# Tuning a nanobody against a HigA antidote protein

The target is a HigA family addiction module antidote protein from Eubacteriales.

Target sequence: MMDLEPISPGEILQEEFLNPLNITAYRLAKEIHIPQSRISDILSGKRGITADTAMRFAMYFGTTPQFWLNIQNQYDLDMLKVSGKIVNMSDIRPYNLMQG

Starting nanobody, numbered sequentially along the chain: QWQLVESGGGLVQAGGSLRLSCTASGFPVRFSVMGWYRQTAGNEREWVAFILSARRKKYADSVKGRFTISRDNAKNTVYLQMNSLKPEDTAVYYCAAVSLADFDYLNPEFPYWGQGTPVTVSS

Modelled complex:
């Protein structure tokens, strides 16, 4: 297994959009009409990307909103796996769909 | 349709350098995890390098300090700069890709592969 850490949506925003386009968090927040603190929280990993934010990013950067939501979903699943929280779910038994 | 085409392989003397290129079509490399693998006859493909973002690059221990992965998003192309080449670097080199949204960090799998470009390092 490679020793890789999951990439947060905030890291993708910073490294693949803001840095290459020379856009500050302040300018982004102003241009998409949300508080700068929301952008800062997303960049630091304190806040996930919601549908509203994904739509604003999509309009501004020319992506789909699904791009951002899918990255967020994959990140959340990966963080569950690396955190060990899946061990706490080991008592969940699959439903037997053959009963009937 | 997502396609990857490698180029830049060839014959080079030990101690020399080569730069491999992988041009993608159908999807942007900036939204993908891109990697290089290599394969010698009779062996499984061996991981060489990944680029996950502008700041996230990983290398196999056997190539650290000698190989550098990079990308040019405007050209939709990923590069592998190979320096200080050794005869043991002789292999067919493959470019591989997966969407960032589909990349499993604990068990990486790549659905898209190039045809491979052969590299021979003579002693």
């Amino acid at each position: 297994m490679m020793d890789l850490e999951p990439i947060s949506p905030g890291e993708i925003l910073q490294e693949e959009f803001l840095n290459p386009l020379n856009i500050t968090a302040y300018r982004l927040a102003k241009e998409i009409h949300i508080p700068q603190s929301r952008i800062s929280d997303i960049l630091s990993g304190k806040r996930g990307i919601t549908a509203d934010t994904a739509m604003r990013f999509a309009m501004y950067f020319g992506t789909t909103p699904q791009f951002w939501l899918n990255i967020q979903n994959q990140y959340d699943l990966d963080m569950l796996k690396v955190s060990g929280k899946i061990v706490n779910m080991s008592d969940i038994r699959p439903y037997n769909l053959m009963q009937g | 349709q997502w396609q990857l085409v490698e180029s830049g392989g060839g014959l080079v003397q030990a101690g020399g350098s080569l730069r491999l290129s992988c041009t993608a079509s159908g999807f942007p490399v900036r939204f993908s995890v891109m990697g290089w693998y290599r394969q010698t006859a009779g062996n499984e493909r061996e991981w060489v390098a990944f680029i996950l973002s502008a700041r996230r690059k990983k290398y196999a221990d056997s190539v650290k300090g000698r190989f550098t992965i990079s990308r040019d998003n405007a050209k939709n192309t990923v590069y592998l700069q190979m320096n200080s080449l050794k005869p043991e670097d002789t292999a067919v080199y493959y470019c591989a890709a997966v969407s960032l949204a589909d990349f499993d960090y604990l068990n990486p799998e790549f659905p898209y592969w190039g045809q491979g470009t052969p590299v021979t390092v003579s002693s």

All structures and outcomes here are computed predictions, and none has been confirmed by experiment.

## CDR1, CDR2 and position 108 of CDR3

Round 1 makes F50W and S53R in CDR2, and predicted binding is reduced. Both side chains grow, but neither this variant nor the starting design docks reliably in the model, so contacts cannot explain the loss. The start remains the parent.

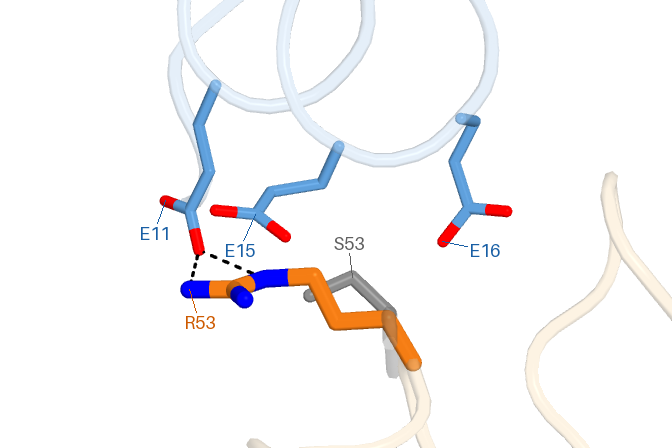
S53R with target E11, E15 and E16, showing the old side chain in gray, the new one in orange and the target's residues in blue. Throughout, dashed lines are the polar contacts of just the one model drawn; the text goes by what most predictions agree on, which may be fewer bonds.

Round 2 pairs F31Y in CDR1 with S53D, for a predicted loss. The pair adds a hydroxyl and a negative charge, but the binding geometry stays uncertain and neither can be singled out.

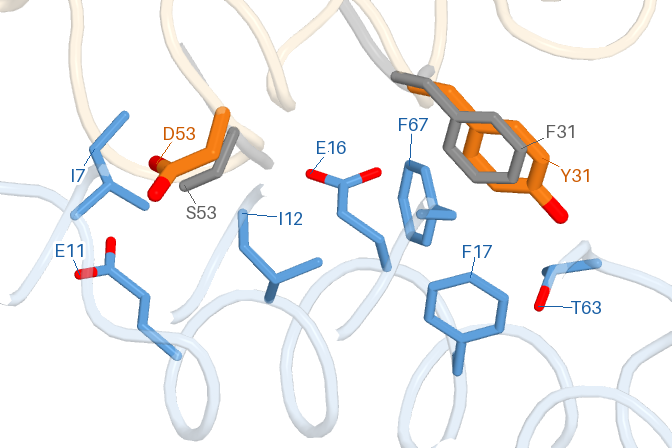
F31Y and S53D with target E11, E16, F17 and F67.

In round 3, P108T in CDR3 leaves predicted binding essentially unchanged. The threonine only grazes target M2, and it is not kept.

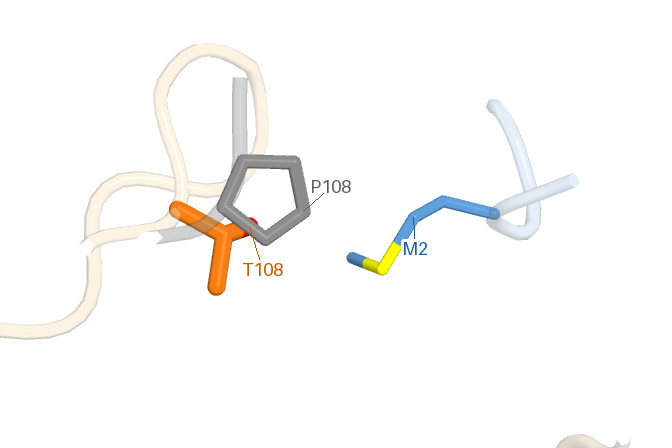
P108T with target M2.

With R56E in CDR2, round 4, the modelled interaction gets weaker. Reversing the charge may be unfavorable near the target's acidic residues, although there is no dependable complex in which to check that.

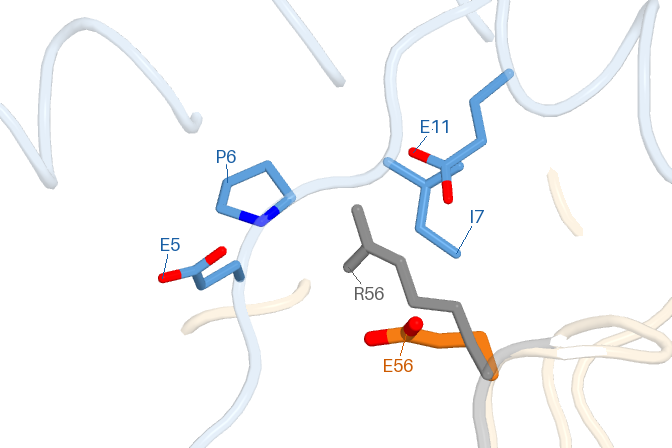
R56E with target E5, P6, I7 and E11.

Round 5 tries P108L, and predicted binding stays about level. Leucine rests against target M2, but this hydrophobic contact brings no clear benefit.

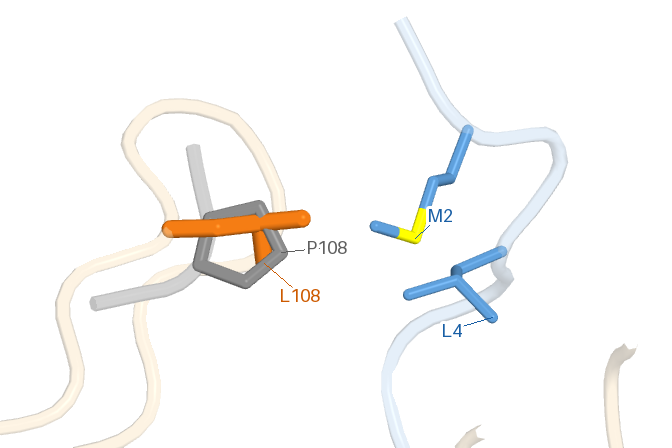
P108L with target M2 and L4.

S53G, in round 6, makes no appreciable difference to predicted binding. Removing the serine side chain leaves the nanobody's placement unresolved, and the starting design is still the parent.

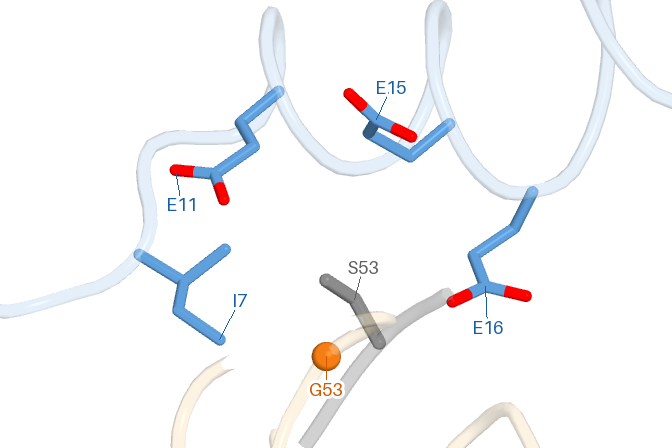
S53G with target I7, E11, E15 and E16.

Round 7 makes F31L in CDR1, and predicted binding is improved. Where the parent had no well-defined placement, L31 now sits against target F17 and F67. A smaller, flexible aliphatic side chain probably fits these two rings better than a third ring does. This variant becomes the parent.

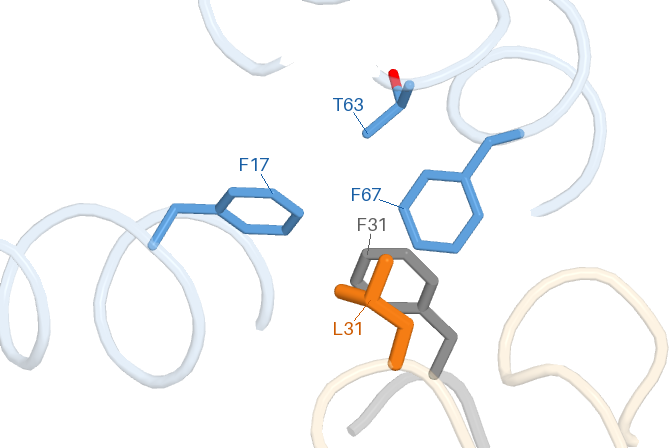
F31L with target F17, T63 and F67.

## CDR3, CDR2 and the target's helices

Round 8 combines F50P in CDR2 with S99L and L106Y in CDR3, and the result is a predicted loss. In the parent, F50 lies against target M2 and L4, S99 brushes target F67, and L106 packs against target K81 and V82. The variant no longer docks convincingly. Proline removes an aromatic surface and could distort the backbone, while the two larger side chains could crowd their sites. The causes cannot be separated, and all three mutations are dropped.

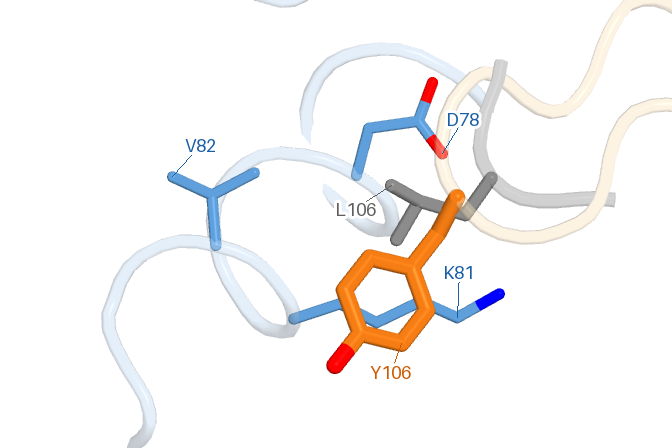
L106Y with target D78, K81 and V82.

Y105A in CDR3 gives a predicted gain in round 9 and is carried forward. The tyrosine lay across target P6, I7 and D78, whereas alanine only skims L4, E5, P6 and D78. Other binder residues adjust: F103 reaches target I7, and R56 leaves I7 to contact target E5 and hydrogen bond to the backbone of P6. Despite its own contacts, the large ring may have been keeping them from settling onto the target's N-terminal loop.

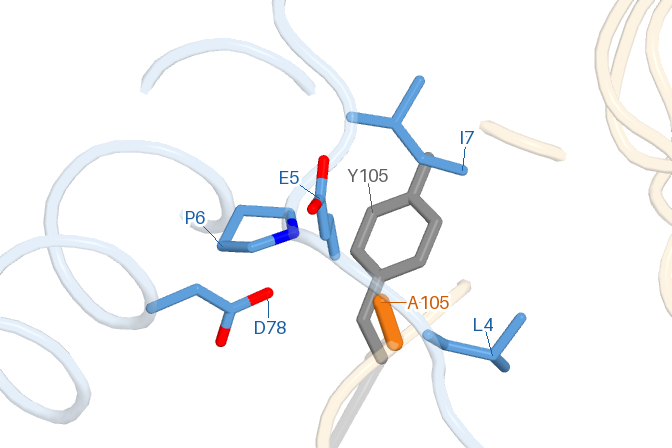
Y105A with target L4, E5, P6, I7 and D78.

Round 10 brings S53T in CDR2 and D104S in CDR3, and the modelled interaction gets stronger. Binder S53 made only glancing contact with target E11, E15 and E16. Threonine, with its extra methyl group, packs against E11 and E15 and hydrogen bonds to E11.

Binder D104 hydrogen bonded to target Q74 but held its negative charge close to target D78. Serine stays against Q74 and hydrogen bonds to D78 instead, as the backbone of binder A105 now does too. Replacing a repulsion with hydrogen bonds should help, but either mutation could account for the gain. Both join the parent.

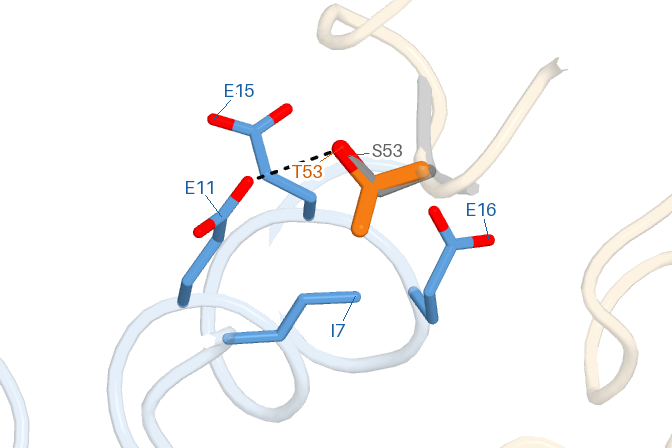
S53T with target I7, E11, E15 and E16.

In round 11, the CDR3 mutations L100F, D102N and P108I together improve predicted binding, and all are kept. L100 packed only against target I12, while F100 spans I12, E16, F67 and I71. Residue 102 has no persistent contact in either form, and residue 108 stays at the fringe, with isoleucine grazing target M1 as well as L4. Elsewhere, binder K58 picks up target M2 and binder F50 loses target L4. Better filling of a largely hydrophobic patch by F100 is a plausible explanation, though that mutation is not tested alone.

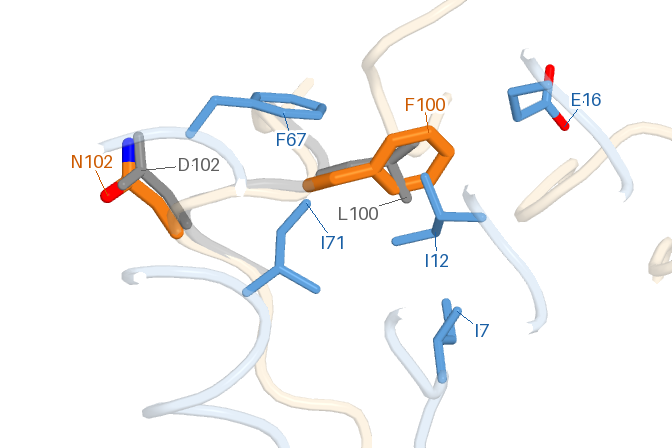
L100F and D102N with target I7, I12, E16, F67 and I71.

## The target's N-terminal loop

Round 12 makes L52W and K58V in CDR2 with F103S in CDR3, and predicted binding is sharply reduced. Residue 52 still meets target L4 and I7, and residue 58 still meets M2 and L4. Serine at 103, however, gives up the ring's packing against target L4 and I7 and merely brushes Q74. Binder T53 also shifts from target E11 toward E16, losing its hydrogen bond, and binder F100 loses E16. Lost hydrophobic packing and displacement by the bulky tryptophan could both contribute. The parent is retained.

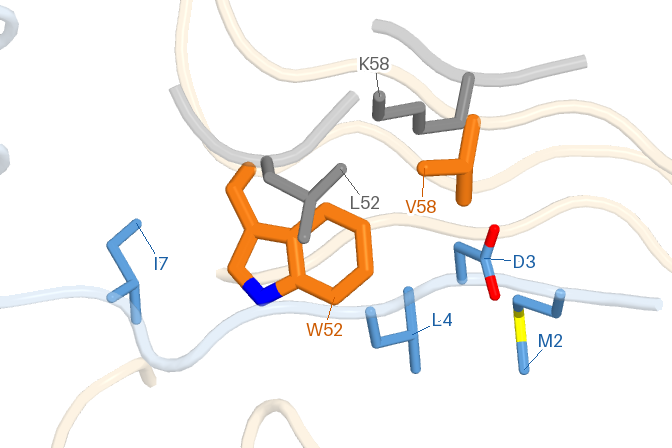
L52W and K58V with target M2, D3, L4 and I7.

A105G, in round 13, weakens the modelled interaction and is discarded. In the parent, A105 packs against target L4 and its backbone hydrogen bonds to target D78. Glycine trades both for a backbone hydrogen bond with L4, while binder F50 replaces F103 against that leucine. Read alongside round 9, this suggests that tyrosine is too bulky here, and glycine too small or too flexible.

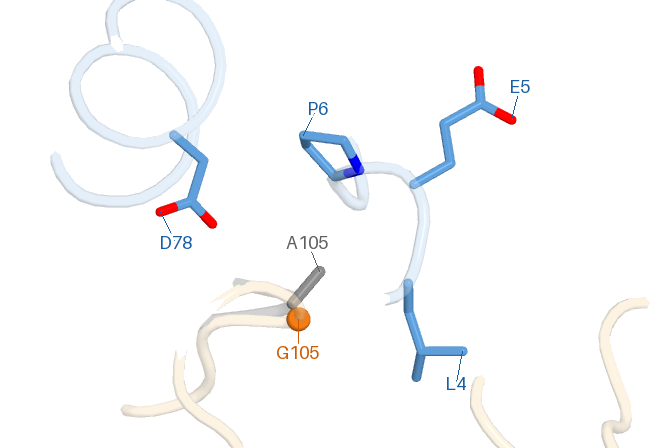
A105G with target L4, E5, P6 and D78.

## CDR1 and CDR2 across the site

Round 14 introduces A54Y in CDR2, with predicted binding about unchanged. Both residues hydrogen bond to target E16 through their backbone, which probably explains why the side chain matters so little. The parent keeps alanine.

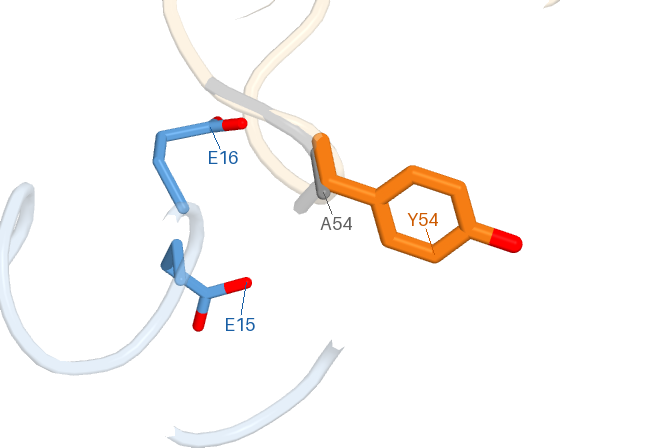
A54Y with target E15 and E16.

The reversion L31F in round 15 brings a predicted loss. Phenylalanine keeps the contacts with target F17 and F67 and even adds T63, so the contacts alone do not explain the result. It agrees with round 7, suggesting that shape matters more than reach here, and leucine stays.

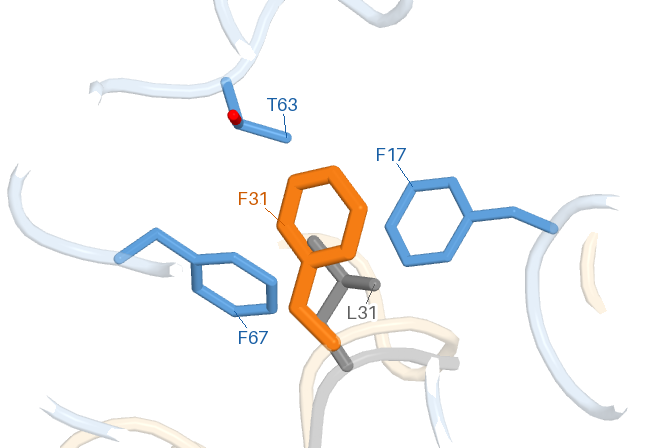
L31F with target F17, T63 and F67.

Round 16 combines L31I, K58W and I108M, one in each CDR, and the modelled interaction gets much weaker. I31 holds target F67 but loses F17, W58 holds target L4 but loses M2, and M108 packs against target M2 and L4 where isoleucine made only light contact. Binder R56 gains target I7 as binder L52 loses it. The hydrogen bonds from binder R30 to the target E16 backbone and from binder T53 to target E11 also disappear. Such scattered changes suggest that the whole nanobody shifts, perhaps through branching at 31 or bulk at 58. None of the three is kept.

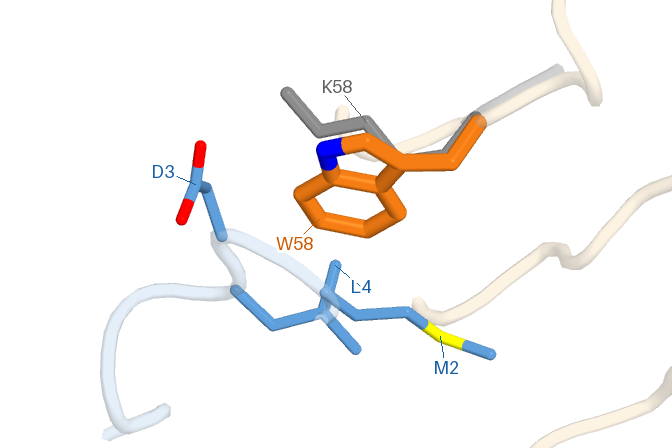
K58W with target M2, D3 and L4.

## The whole interface

The best design is the one from round 11, carrying F31L, S53T, L100F, D102N, D104S, Y105A and P108I. Its predicted binding is greatly improved over the start, and its interface is modelled with confidence.

Its sequence: QWQLVESGGGLVQAGGSLRLSCTASGFPVRLSVMGWYRQTAGNEREWVAFILTARRKKYADSVKGRFTISRDNAKNTVYLQMNSLKPEDTAVYYCAAVSFANFSALNIEFPYWGQGTPVTVSS

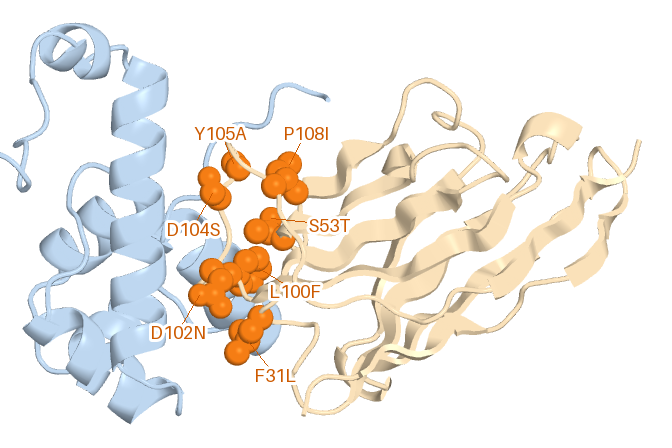
The whole final complex, with the target in pale blue, the binder in pale orange and the side chains that differ from the start as orange spheres.

The predictions favor well-fitted hydrophobic side chains on the target's helices: leucine at binder position 31 against F17 and F67, probably phenylalanine at 100 against I12, F67 and I71, and leucine at 106 against D78, K81 and V82. Binder W47, F50, L52, K58 and F103 cover M2, L4 and I7 of the target's N-terminal loop, where alanine is the best residue tried at binder position 105.

Opposite the target's acidic residues, they favor hydrogen bond donors and positive charge. Binder T53 bonds to target E11 and binder S104 to target D78, while binder R55, R56 and framework R71 form salt bridges with target E15, E11 and E16, respectively.

They disfavor an acidic residue at binder position 56 and probably at 104, phenylalanine at 31, and tyrosine or glycine at 105. Proline at 50, tryptophan at 50, 52 or 58, and serine at 103 are suspect, though each appears only in combination. The single mutations at 54 and 108 leave predicted binding much as it was.